The binder covered a largely helical surface of its target, a histidine phosphatase family protein from Actinomycetota. Acidic side chains ran along one helix, with small alanine and threonine residues at its end and a mixed patch of aromatic residues and arginines beside it. The binder was a nanobody of 122 residues. Every structure and binding outcome described here came from computation, and none was measured.

Target sequence: MSEVPEGHKLYLARHGETDDNREPIRVQGFSDPPLNDTGRRQARELAARVEPLGLRSLWSSDLRRARLTAEIVGARLGLAVTLDPRLREANRGRWEGRLFVDIARECPDRYAAWRRAGDSFRFPEGESLREQSERVCDCLEAIRATSALPALVVCHGGSIRVALSERDPRGLDAFHEFEIPNVAVVPL

Starting nanobody: QVQLQESGGGLVQAGDSLRLSCTTSGSSIANFRMGWFRQAPGEEREFGASIRLSGRTRYADSVKGRFTISRDNAKNTVYLQMNSLKAEDTAVYYCAAKDIRVRSIGTDYDYWGQGTQVTVSS

Folding the sequences together gives this model.
């Protein structure tokens, strides 16, 4: 069982599993699926894993999968959840709810662009990765400046990837290099 | 009322350097992500550079390696050091600020200066 390293001011956690995370995997973005039974169990395990960190505040995306994960953690730790919509997963536009395998087959050039990532990639009728990066990183800087620390921030795979990309010399070209499973905890 | 005032523009020769300043009144810049944009005649305003509260910077490809953005929170001022200037750098340069305390998804900058003209002759 891996322990989370102590001594950091921010910790990012990905929400627990939803049914759209199960194979065949569907695109989630601003769409709002709830946690499934596995996701709720994962959130209880997350709460136990982060309890030793001495967290002073708890933040979350307002999307249900993140909010419900954070509420389970907050109940165990005695912390109220502060919501901030800047922590959301990217608006994935026309891809939302679709199977990733169908997108790869039906839109291979756009899917290849997604796999390269970078500042200019934009989900069709959705956000660009640069837009997501700006709002997520603005939020994280606000949390560092104005909240009790250390803080836990419950958010999404894309949110965590843009935050990590911000500190990577490769920027958003590194977006897909980060492995962020459900309930992963990433110190910043 | 937050106000941004650019200074340091002017006429220079290709290859020269120039330093722009942006002084903010009405609020501290300590909670602002700051940016420099530019607009050449007949063109859309384009991103040049930005600097976060942390000091982390981002640059448009067209200026990367030649321009450096910096901030001095004590002086409430952001700078743009422009080296190896080219004729295509001729533009009105605008300072912009985003208040990171505003909890909205939009990424548009909240405050803009009036601009300062930079002209690079060949």
């Amino acid at each position: 069982m891996s322990e989370v390293p102590e001594g950091h001011k921010l910790y990012l956690a990905r929400h627990g599993e939803t049914d759209d995370n199960r194979e065949p995997i569907r695109v989630q973005g601003f769409s709002d699926p709830p946690l499934n039974d596995t996701g709720r169990r994962q959130a209880r395990e997350l709460a136990a894993r982060v309890e030793p960190l001495g967290l002073r505040s708890l933040w979350s995306s307002d999307l249900r999968r993140a909010r419900l994960t954070a509420e389970i953690v907050g109940a165990r730790l005695g912390l109220a959840v502060t919501l901030d919509p800047r922590l959301r997963e990217a608006n994935r536009g026309r891809w939302e709810g679709r199977l990733f395998v169908d997108i790869a087959r039906e839109c291979p050039d756009r899917y290849a662009a997604w796999r390269r990532a970078g500042d200019s990639f934009r989900f069709p009728e959705g956000e660009s990765l640069r837009e997501q990066s700006e709002r997520v990183c603005d939020c994280l800087e606000a949390i560092r400046a104005t909240s009790a620390l250390p803080a836990l921030v419950v958010c999404h795979g894309g949110s965590i990837r843009v935050a990590l990309s911000e500190r990577d010399p490769r920027g958003l070209d590194a977006f897909h290099e980060f492995e962020i499973p459900n309930v992963a905890v990433v110190p910043l | 009322q937050v106000q941004l005032q650019e200074s340091g523009g002017g006429l220079v020769q290709a290859g020269d350097s120039l330093r722009l300043s942006c002084t903010t009144s009405g609020s501290s810049i300590a909670n602002f992500r700051m940016g420099w944009f530019r607009q050449a005649p007949g063109e859309e305003r384009e991103f040049g550079a930005s600097i976060r509260l942390s000091g982390r910077t981002r640059y448009a490809d067209s200026v990367k390696g030649r321009f450096t953005i910096s901030r001095d929170n004590a002086k409430n001022t952001v700078y743009l050091q422009m080296n190896s200037l080219k004729a295509e750098d001729t533009a009105v340069y605008y300072c912009a600020a985003k208040d990171i305390r505003v909890r909205s998804i939009g990424t548009d900058y909240d405050y803009w200066g009036q601009g300062t003209q930079v002209t690079v002759s060949s």

Residues are numbered sequentially along each chain, rather than by an antibody scheme. Each change was made to the nanobody in the best design so far and judged against that design.

The first design carried Gly106Ser in CDR3, where the glycine had no steady contact with the target. Predicted engagement of the target intensified, and the change was kept. The serine made no steady contact either, so contacts did not explain the gain. Serine allows fewer backbone conformations than glycine and may have steadied the loop.

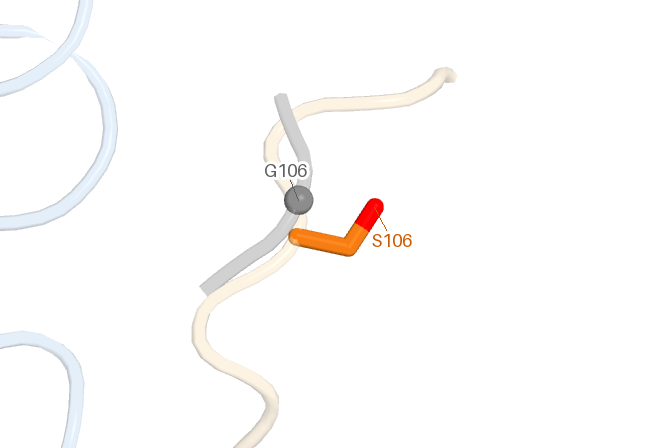
The site of Gly106Ser, with no target residue near enough to draw; close-ups show old side chains in gray, new ones in orange and target residues in blue. Throughout, dashed lines are the polar contacts of just the one model drawn; the discussion ignores those that don't recur across predictions.

Arg103His changed a CDR3 arginine that lay against the target's Trp59 and Asp84. It seemed to leave predicted affinity lower, and the arginine stayed. Histidine touched the same residues, so the contacts offered no explanation. Possibly a long, positive side chain suited an aromatic ring and a carboxylate better than a short, mostly neutral one.

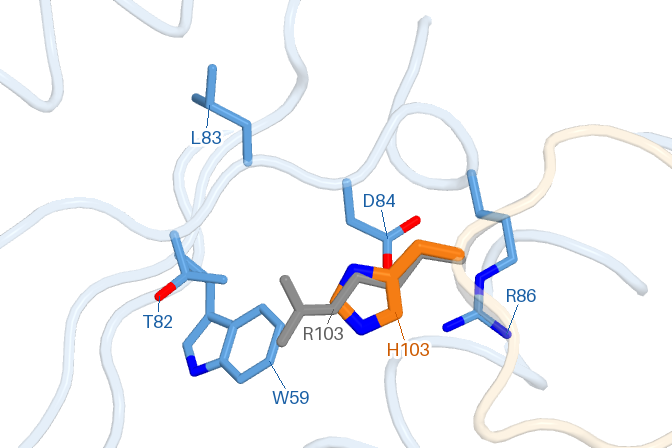
Arg103His with the target's Trp59, Thr82, Asp84 and Arg86.

Ile105Leu altered a CDR3 residue nestled against the target's Phe30, Arg88 and Arg135. Modelled binding resembled that of the best design so far, and isoleucine was retained. Leucine kept those partners and added the target's Pro85, suggesting that either hydrophobic isomer could fill this patch.

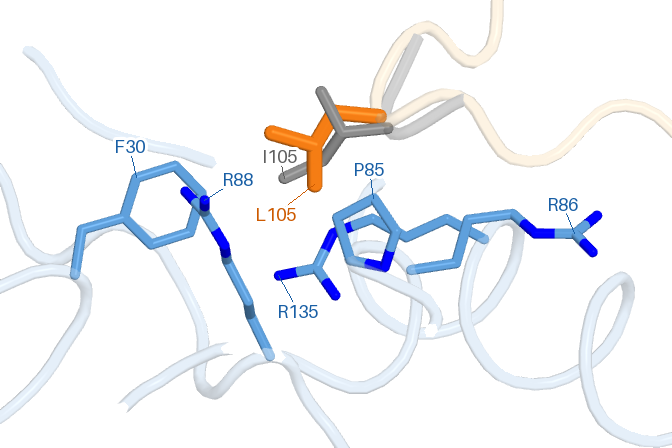
Ile105Leu among the target's Phe30, Pro85, Arg88 and Arg135.

In CDR1, Asn31Tyr replaced an asparagine that had no lasting contact with the target. The change was beneficial for predicted binding and was carried forward. Tyrosine rested on the target's Ala145 and Thr146, its ring probably covering surface that asparagine could not reach. Elsewhere, the binder's Arg33 and Arg52 gained salt bridges to the target's Glu134, which the binder's Thr107 now touched, while Arg52 lost its bridge to the target's Glu166.

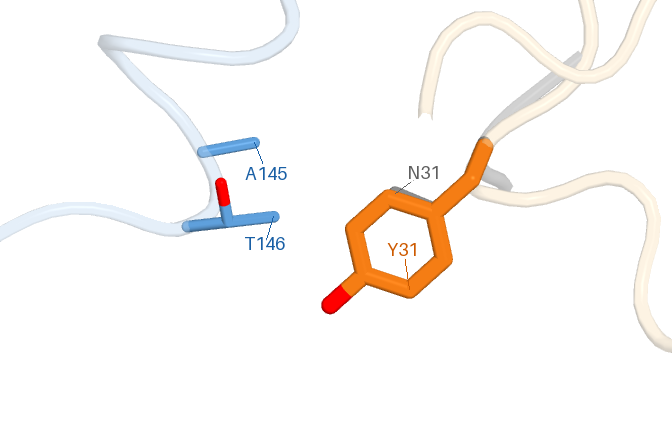
Asn31Tyr beside the target's Ala145 and Thr146.

Val102Pro changed a CDR3 residue whose backbone hydrogen-bonded to the target's Arg86. The variant was predicted to be affinity-enhancing and became the best design so far. Proline preserved the bond, while the binder's neighbouring Arg103 shifted from the target's Trp59 to its Thr82. Because proline's ring restricts the backbone, it may have held the loop in a shape suited to binding.

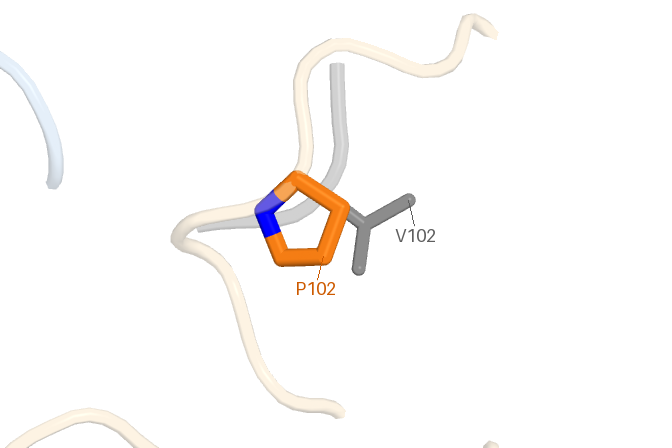
Val102Pro, with no target residue close enough to be drawn.

Ile100Val shortened a CDR3 side chain that sat against the target's Asp138, Glu141 and Ala142, its backbone bonded to the target's Arg86. Computed engagement persisted essentially unchanged, and isoleucine stayed. Valine kept everything except the Glu141 contact, which suggested that this contact contributed little.

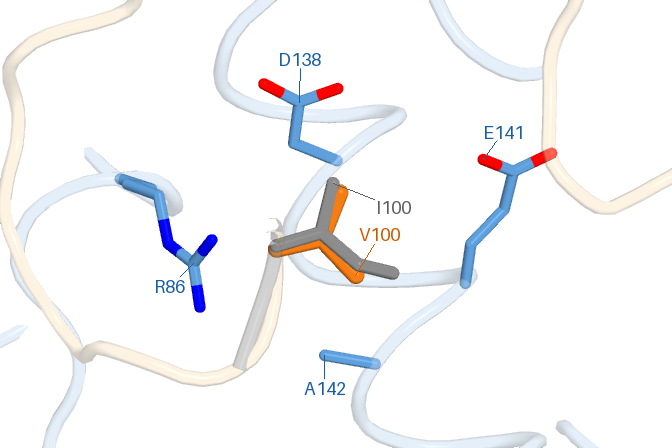
Ile100Val with the target's Arg86, Asp138, Glu141 and Ala142.

In CDR2, Ser54Thr replaced a serine that hydrogen-bonded to the target's Glu141 through both backbone and side chain. It appeared to leave predicted affinity about where it was, and was not adopted. Threonine leaned on Glu141 without those bonds. Hydrogen bonds that compete with water often bring little net benefit, as may have been the case here.

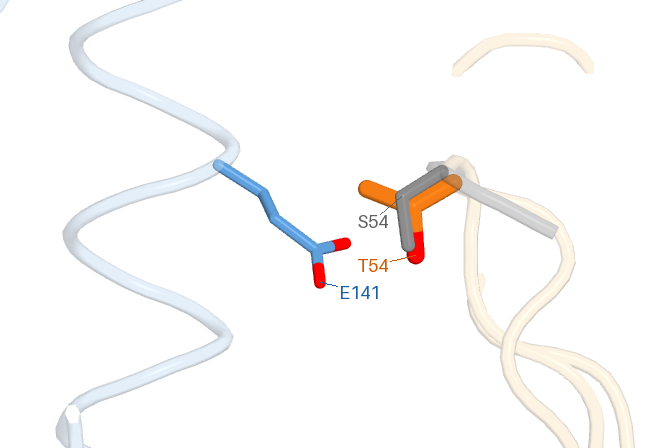
Ser54Thr next to the target's Glu141.

Thr107Val swapped a hydroxyl for a methyl group on a CDR3 residue touching the target's Glu134 and Arg135. Predicted binding was similar to that of the best design so far, so threonine remained. Valine met the same residues, although the binder's Arg103 lost contact with the target's Thr82. Shape probably mattered more here than the hydroxyl.

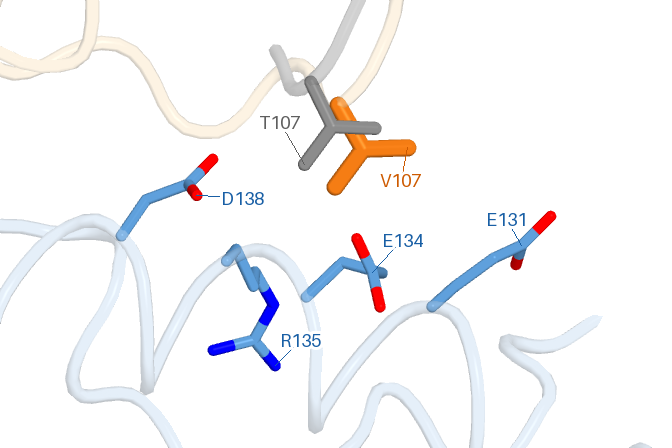
Thr107Val with the target's Glu131, Glu134, Arg135 and Asp138.

Arg56Lys changed a CDR2 arginine that lay against the target's Glu166, bonded to its backbone and formed a salt bridge with it. For modelled binding the change was neutral, and it was set aside. Lysine retained the packing and the hydrogen bond but not the salt bridge, implying that the bridge was dispensable.

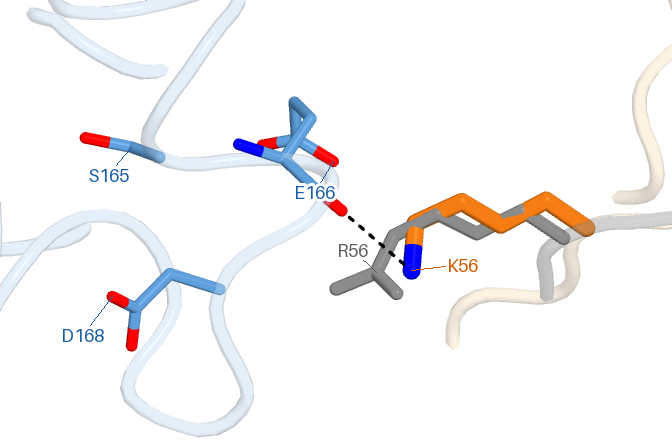
Arg56Lys near the target's Ser165, Glu166 and Asp168.

Arg58Tyr replaced a CDR2 arginine that paired with the target's Glu134 but also pressed against the target's like-charged Arg130. The variant was computed to be affinity-preserving and was not taken forward. Tyrosine still touched Arg130 and hydrogen-bonded to the target's Glu166. The binder's Arg52 lost its bonds to Glu134, while its Arg33 and Thr107 gained contacts there. Relief of charge repulsion may have offset the lost salt bridges.

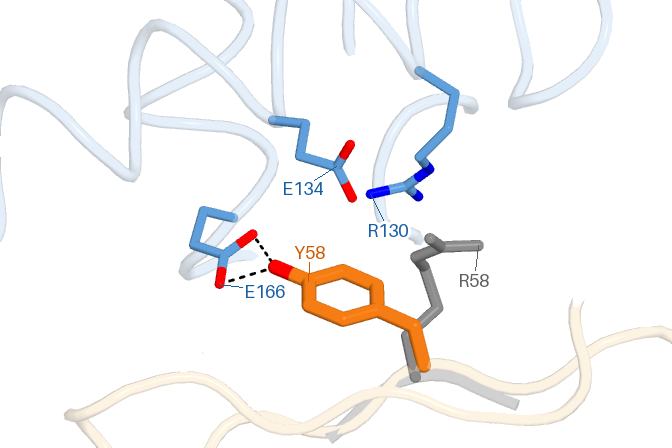
Arg58Tyr with the target's Arg130, Glu134 and Glu166.

Ile105Leu was then tried in the binder carrying Tyr31 and Pro102, where the isoleucine touched the target's Phe30, Pro85, Arg88 and Arg135. Predicted engagement held about steady, and isoleucine stayed. Leucine reached all the same residues, although the binder's Arg56 lost its salt bridge to the target's Glu166. The patch again seemed indifferent to where the side chain branched.

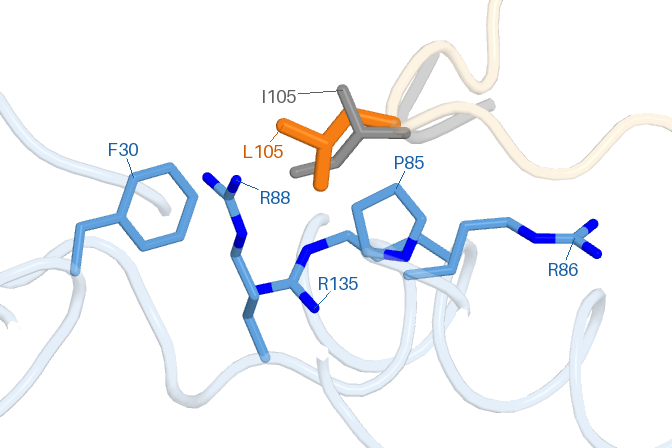
Ile105Leu beside the target's Phe30, Pro85, Arg86, Arg88 and Arg135.

Leu53Val trimmed a CDR2 leucine that only grazed the target's Glu141. Expected affinity seemed to stay where it was, and the change was not kept. Valine's backbone hydrogen-bonded to Glu141 as the binder's Ser54 lost the equivalent bond, probably an even exchange. The binder's Arg52 also traded its bond to the backbone of the target's Glu134 for packing against the target's Asp138.

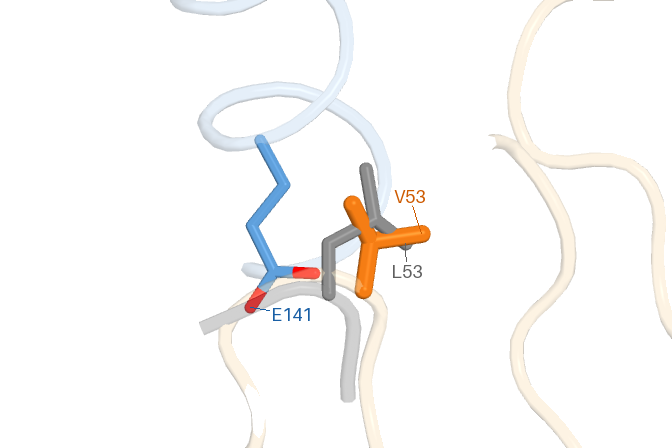
Leu53Val next to the target's Glu141.

Ile100Trp put a large aromatic side chain in place of the CDR3 isoleucine lying on the target's Asp138, Glu141 and Ala142. Predicted binding trailed far behind that of the best design so far, and isoleucine was retained. Tryptophan kept the backbone bond to the target's Arg86 and the Ala142 contact, but left Asp138 and Glu141 for the target's Ala145 and Thr146. The binder's Tyr31 lost Ala145, and its Arg33 and Arg52 each lost a bond to the target's Glu134. Since valine had been tolerated, excess bulk was the likely cause.

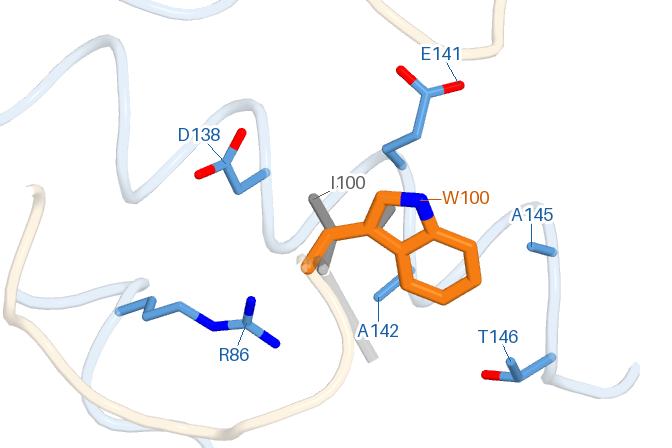
Ile100Trp with the target's Arg86, Asp138, Glu141, Ala142, Ala145 and Thr146.

Ser54Tyr enlarged the CDR2 serine that hydrogen-bonded to the target's Glu141. The change was neutral for predicted binding, and serine stayed. Tyrosine lost those bonds but lay against the target's Glu141 and Arg144, while the binder's Leu53 took up a backbone bond to Glu141. These gains may have balanced the losses, which included the salt bridge of the binder's Arg56 and the contact between its Ile105 and the target's Arg88.

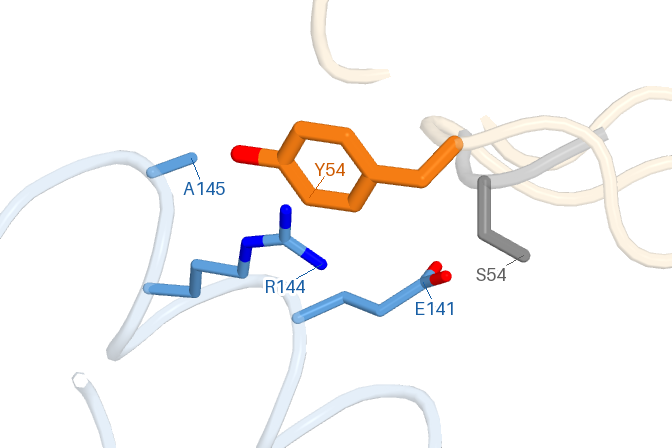
Ser54Tyr beside the target's Glu141, Arg144 and Ala145.

Leu53Ile moved the branch point of the CDR2 leucine that brushed the target's Glu141. The variant was modelled as affinity-preserving and was not adopted. Isoleucine packed against Glu141 and bonded to it through the backbone, but the binder's Ser54 lost its own backbone bond, and its Arg56 loosened its hold on the target's Glu166. Contacts seemed to have been redistributed with no net gain.

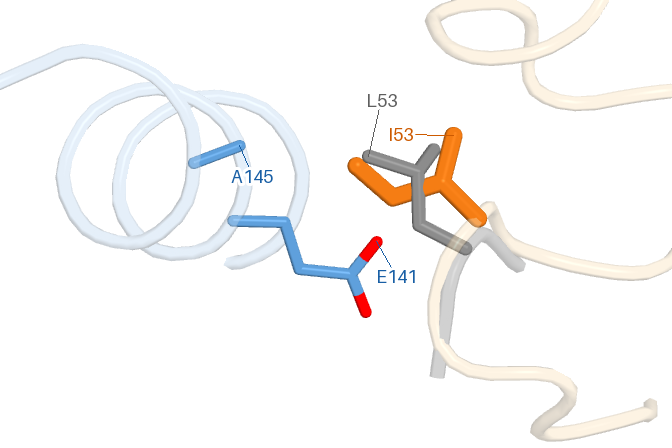
Leu53Ile with the target's Glu141 and Ala145.

The best design overall was Asn31Tyr/Val102Pro/Gly106Ser. It was predicted to bind far better than the starting nanobody, and its interface was modelled with confidence.

Final nanobody: QVQLQESGGGLVQAGDSLRLSCTTSGSSIAYFRMGWFRQAPGEEREFGASIRLSGRTRYADSVKGRFTISRDNAKNTVYLQMNSLKAEDTAVYYCAAKDIRPRSISTDYDYWGQGTQVTVSS

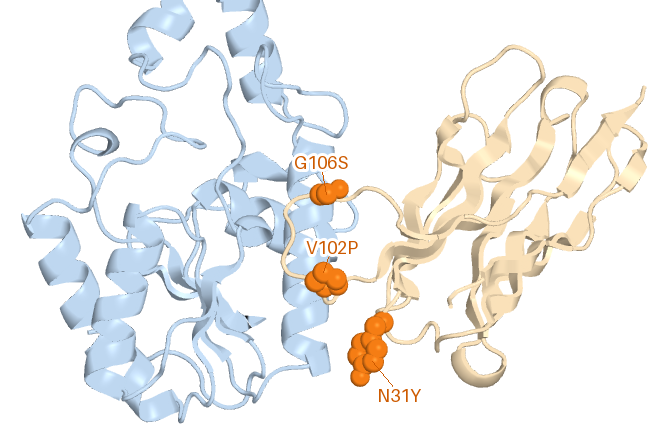
The whole final complex, with the target in pale blue, the binder in pale orange and the side chains of Asn31Tyr/Val102Pro/Gly106Ser as orange spheres.

The predictions favored a binder that met the target's acidic Glu134, Asp138, Glu141 and Glu166 with positive side chains. Arg33 and Arg52 of the binder lay at the centre of that network, although neither was varied, while its Arg56 and Arg58 tolerated lysine and tyrosine respectively. In CDR3, the predictions favored a compact aliphatic residue at 100, proline over valine at 102, arginine over histidine at 103 and serine over glycine at 106, with either isoleucine or leucine at 105. In CDR1, they favored tyrosine at 31 to cover the target's Ala145 and Thr146. Binder positions 53, 54 and 107 accepted the changes tried without benefit. The changes to avoid were histidine at 103 and, above all, the bulk of tryptophan at 100.